# Side-chain swaps in a helical minibinder against a NIPSNAP domain protein

The starting design was a 93-residue minibinder that laid two helices against a NIPSNAP domain-containing protein from Sphingomonadaceae.

Target sequence: MRFPPALILLASLATAPATAQTAAPADGPLKVENYYRVKWGGMGQFLTTYHKQHEALLREMMRQGYISEVTVEMPFTHMGGSTRWDVRTTIVYTHGADGVGAGEAYKAAMSAAKARMFPDKAAFDAEEAKRMAVTEDHWDVVLEPAP

Starting design: MTKAERKKRVEEIEAELAELEKESQKLEAVLYPIDQRIQALENGGDAGSDATQKEIAELKVEINALFKENRAVLRKLTELYYEEVDIMLENLQ

The binder's first helix ran past target Trp40 and Gly41, where a loop leads into a helix. Its second helix followed that target helix from Met43 to Ala56 and also met the target loop spanning Met74 to His78. All the structures here, and every gain, loss or tie in affinity, are computed estimates rather than measurements. Each variant was compared with the reference, the best design up to that point.

## L74V

Predicted affinity decreased sharply with L74V. On the second helix, binder Leu74 had nestled among target Met43, Leu47 and Met74, whereas valine reached only Met74. Valine is also hydrophobic, but was probably too short to fill this patch.

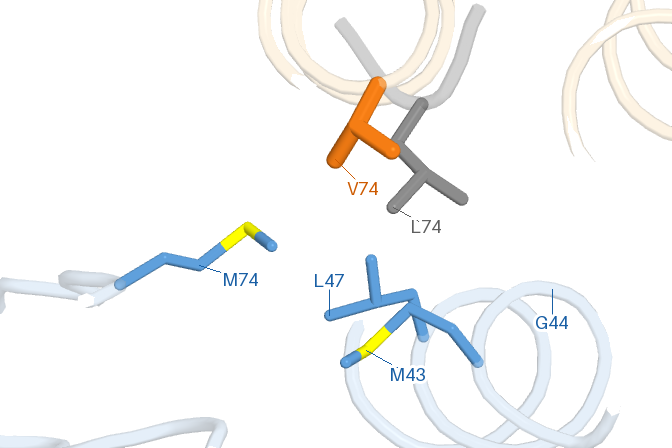
L74V beside target Met43, Gly44, Leu47 and Met74, with the old side chain gray, the new one orange and target residues blue. Here and below, any dashes link polar atoms that lie close in one sampled model; some don't hold up in repeat predictions, and the text doesn't count them.

## R71E

R71E ranked level with the reference and was not kept. Binder Arg71 had lain against target Met74 and Phe76, hydrogen-bonding to the Phe76 backbone. Glutamate made no lasting contact. Either arginine contributed little, or new bonds from binder Tyr81 to the target backbone offset its loss.

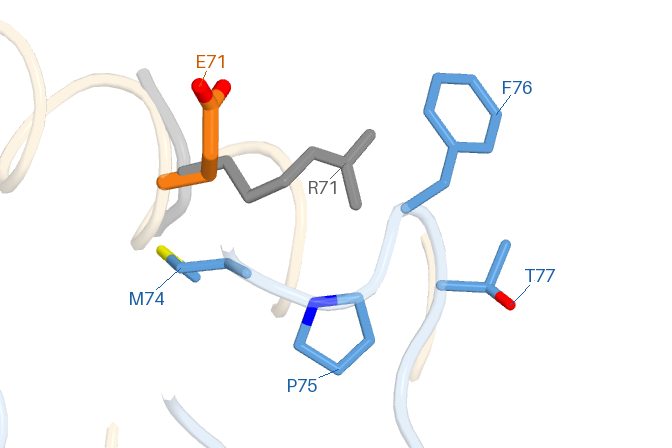
R71E beside target Met74, Pro75, Phe76 and Thr77.

## D35T

The D35T variant ranked far lower. On the first helix, threonine still touched target Trp40 and His78 but lacked aspartate's hydrogen bond to His78. Binder Asn64 also lost its hold on target Thr77 and the His78 backbone, suggesting that the carboxylate helped organize a polar network around this loop.

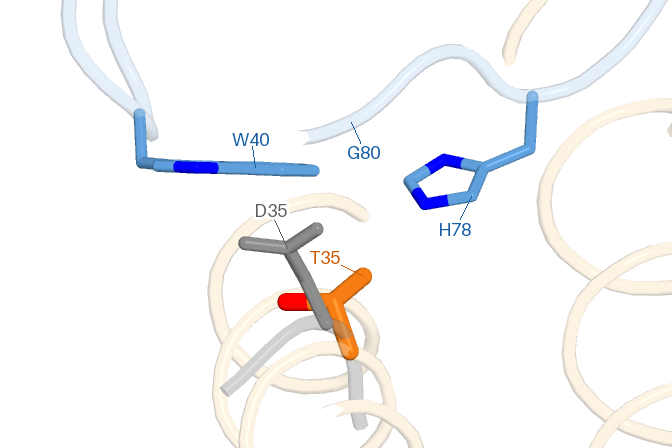
D35T with target Trp40, His78 and Gly80.

## L92D

Predicted affinity hardly moved with L92D. Binder Leu92, near the C terminus, had rested on target Met117, and aspartate found no stable partner. That peripheral hydrophobic contact seemed dispensable, and the starting design remained the reference.

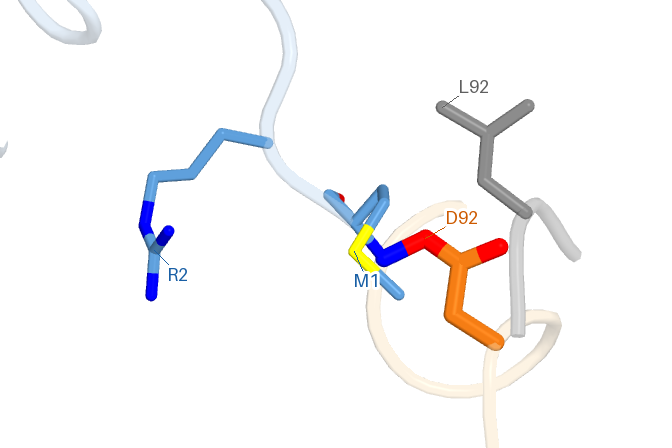
L92D with target Met1 and Arg2, the old binder superimposed on the new pose.

## E28D

E28D decreased predicted affinity. From the first helix, binder Glu28 had touched target Gly41 and Met43 and hydrogen-bonded to their backbone. A carboxylate suits the exposed amides near the start of a helix. Aspartate kept the charge but engaged only Gly41, probably because it is a methylene shorter.

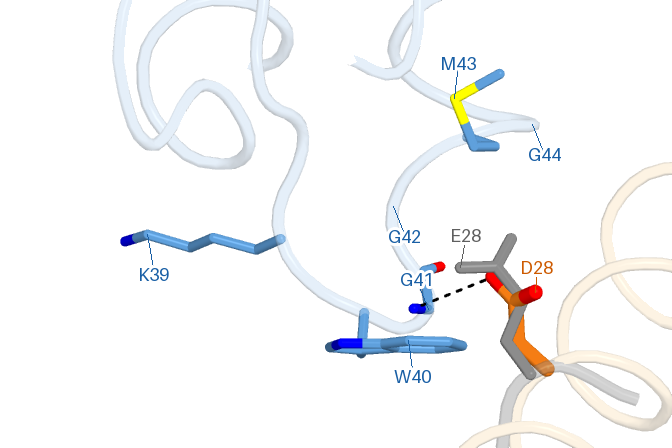
E28D beside the target stretch from Lys39 to Gly44.

## Y82G

Y82G made no appreciable difference to the ranking, so tyrosine stayed. Binder Tyr82 had leaned on target His51 and Glu55 and hydrogen-bonded to the latter, while glycine only grazed target Arg59. Binder Val85 and Leu89 now met Arg59, which may have compensated for the missing ring.

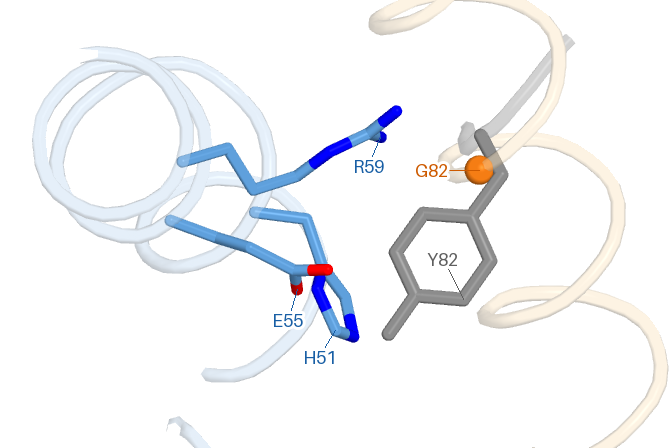
Y82G with target His51, Glu55 and Arg59.

## R71K

With R71K, predicted affinity increased, and this variant became the reference. Lysine kept the contact with target Met74 and the bond to the Phe76 backbone, and added a bond to the backbone of target Pro75. Its compact ammonium group may fit these loop carbonyls better than arginine's flat guanidinium.

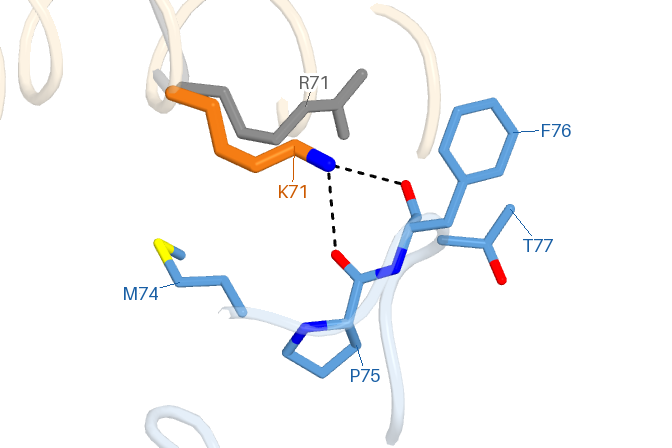
R71K against target Met74, Pro75, Phe76 and Thr77.

## E21I

E21I ranked higher and was carried forward alongside R71K. Both side chains lay against target Gly44, but a nonpolar one plausibly covers the exposed surface at a glycine with less desolvation cost. Elsewhere, binder Gln25 and Leu77 gained contacts with target Gly41 and Leu47, respectively, while binder Tyr81 lost its hydrogen bond to target Thr48.

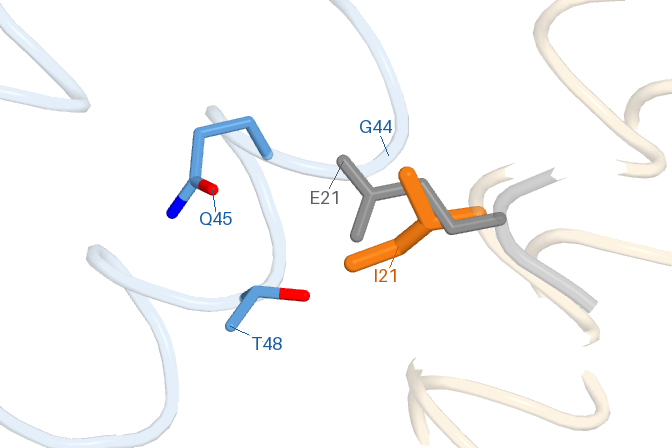
E21I with target Gly44, Gln45 and Thr48.

## S24Q

Predicted affinity decreased with S24Q. Binder Ser24 had only brushed target Gly44, whereas glutamine pressed against target Met43 and Gly44 and bonded to the Gly44 backbone. Binder Gln25 lost its contact with target Gly41, but the contacts do not readily explain the decrease.

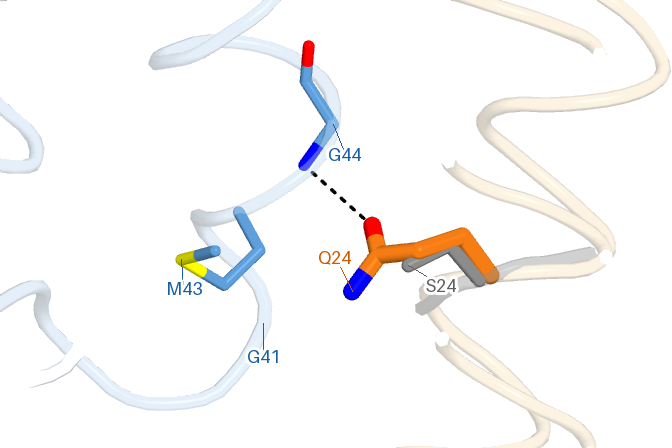
S24Q near target Gly41, Met43 and Gly44.

## K71S

The K71S swap ranked lower. Serine scarcely reached target Met74 and gave up lysine's bonds to the backbone of Pro75 and Phe76. This fitted the idea that lysine's reach and ammonium tip offered a benefit that arginine's contacts had not.

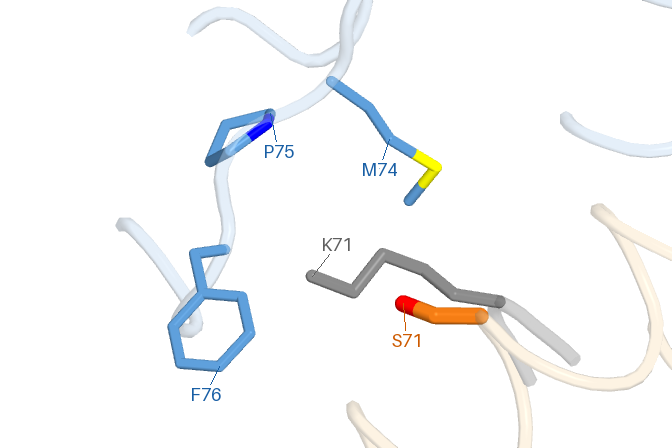
K71S with target Met74, Pro75 and Phe76.

## E28F

E28F brought a large decrease in predicted affinity. The binder could no longer be placed reliably on the target, so no new contacts could be assigned. Phenylalanine cannot reproduce glutamate's hydrogen bonds to the backbone of target Gly41 and Met43, which probably helped anchor the first helix.

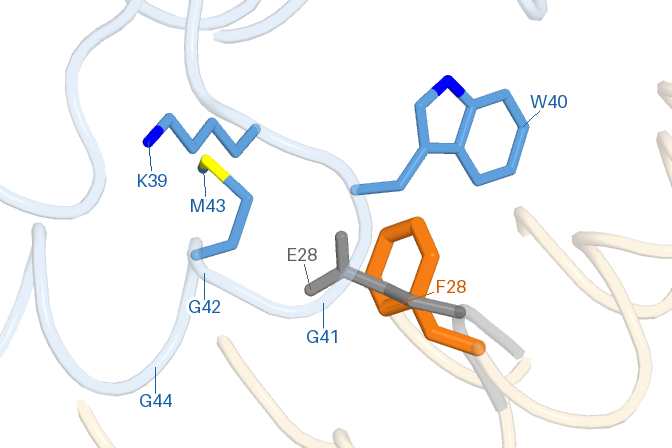
E28F with target residues Lys39 through Gly44.

## Q25V

Q25V left predicted affinity essentially unchanged and was not adopted. Binder Gln25 had rested against target Gly41, which valine only skimmed. That contact therefore appeared to matter little, making its loss a poor explanation for the S24Q result.

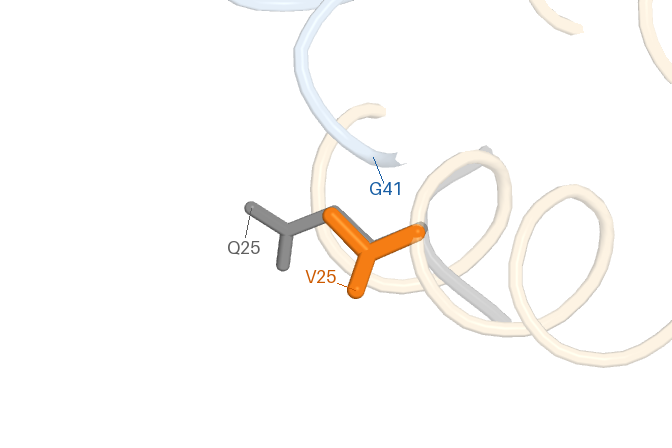
Q25V next to target Gly41.

## E28L

The E28L variant ranked far below the reference. As with phenylalanine, the model gave no dependable binding arrangement. Leucine is much closer to glutamate in size, so losing the bonds to target Gly41 and Met43 was a likelier common cause than bulk.

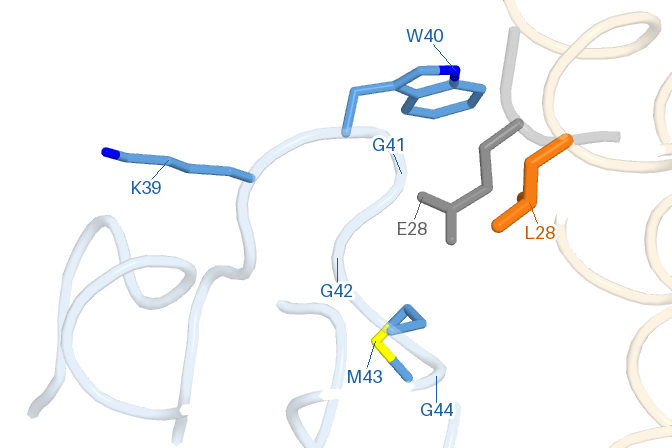
E28L alongside target Lys39 to Gly44.

## Y32L

Y32L was neutral in the ranking, and the reference kept tyrosine. On the first helix, leucine sat against target Trp40 as tyrosine had. Nonpolar contact with the indole seemed sufficient, with no evident need for a ring or hydroxyl.

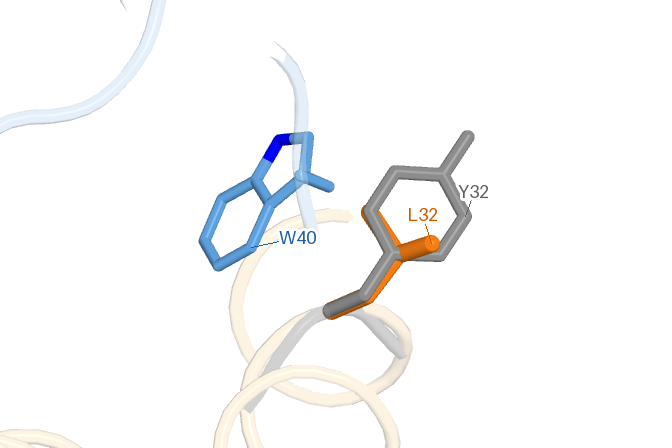
Y32L against target Trp40.

## D35L

Predicted affinity decreased steeply with D35L. Leucine retained contact with target Trp40 but lost both the packing and the hydrogen bond with target His78. Binder Asn64 and Phe67 also shed contacts with that loop. Together with D35T, this pointed to aspartate's bond to the histidine as the important feature.

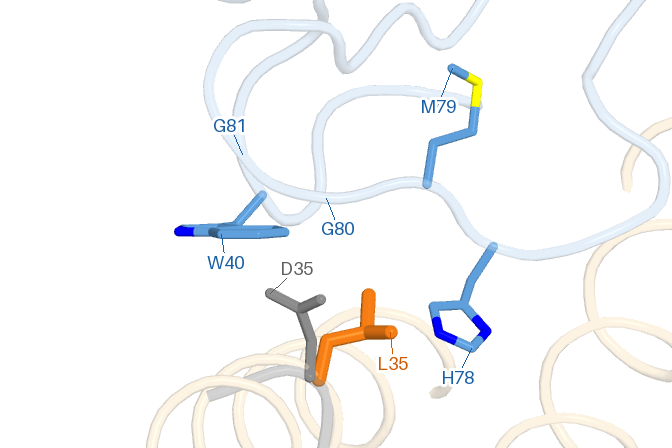
D35L with target Trp40, His78, Met79, Gly80 and Gly81.

## Y81V

Y81V produced a large increase in predicted affinity and joined R71K and E21I in the reference. Valine touched target Thr48, His51 and Lys52, just as tyrosine had. Around it, binder Tyr82 gained a hydrogen bond to target His51, binder Glu84 formed a salt bridge with target Lys52, and binder Glu28 met target Trp40, although binder Val85 left target Ala56. The smaller side chain probably let the helices settle together more snugly.

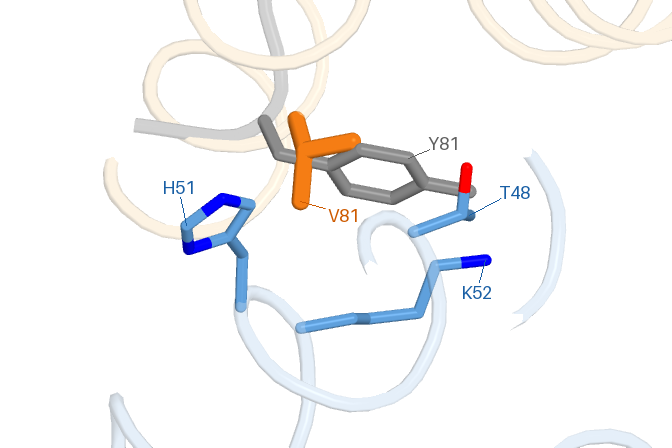
Y81V facing target Thr48, His51 and Lys52.

## V81F

V81F ranked much lower, so valine stayed. Phenylalanine met the same target residues, but several neighboring changes reversed, including the bond from binder Tyr82 to target His51 and the contact of binder Glu28 with target Trp40. Since both aromatics fared poorly against valine, ring bulk seemed to be the obstacle, more than tyrosine's hydroxyl.

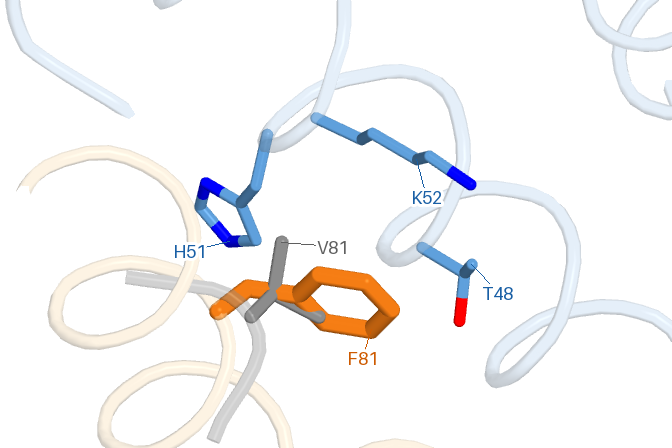
V81F facing target Thr48, His51 and Lys52.

## E84D

E84D ranked about the same as the reference and was not retained. Binder Glu84 had formed a salt bridge with target Lys52, which the shorter aspartate hardly reached. The ion pair therefore seemed to add little, and was unlikely to account for the gain from Y81V.

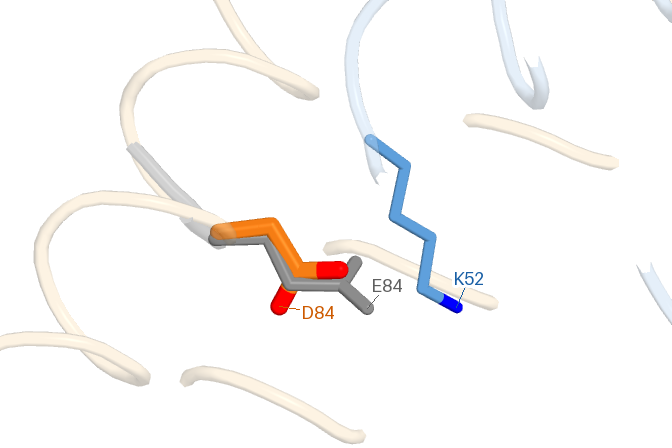
E84D near target Lys52.

## The final design: E21I/R71K/Y81V

The best design overall carried E21I/R71K/Y81V. It ranked far higher than the start and had a confidently predicted interface.

Final design: MTKAERKKRVEEIEAELAELIKESQKLEAVLYPIDQRIQALENGGDAGSDATQKEIAELKVEINALFKENKAVLRKLTELVYEEVDIMLENLQ

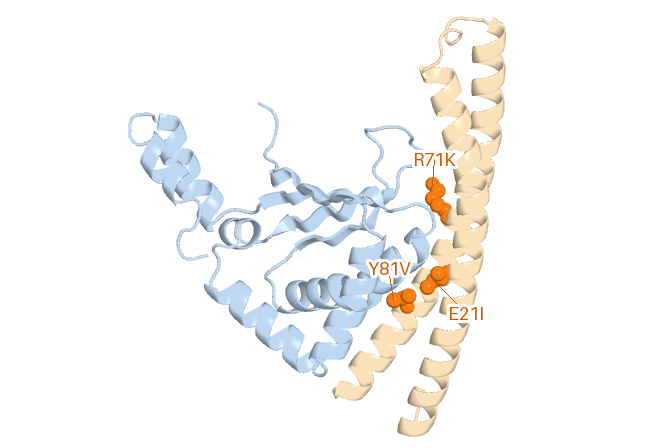
The whole final complex, with the target pale blue, the binder pale orange and side chains that differ from the start as orange spheres.

## What this target wants from a binder

On the binder's first helix, the predictions favor precisely placed carboxylates: Glu28 reaching the backbone of target Gly41 and Met43, and Asp35 bonding to target His78. They also prefer isoleucine to glutamate at position 21, over target Gly44. On the second helix, they favor Lys71 at the backbone of target Pro75 and Phe76, Leu74 spanning the hydrophobic patch, and a compact Val81 against target Thr48, His51 and Lys52.

They argue against shortening binder residues 28 or 74, replacing either key carboxylate with an uncharged side chain, enlarging Ser24 to glutamine, or putting an aromatic ring at 81. Binder positions 25, 32, 82, 84 and 92 each tolerated the one swap tried, so a visible contact did not by itself mark a residue as important for predicted affinity.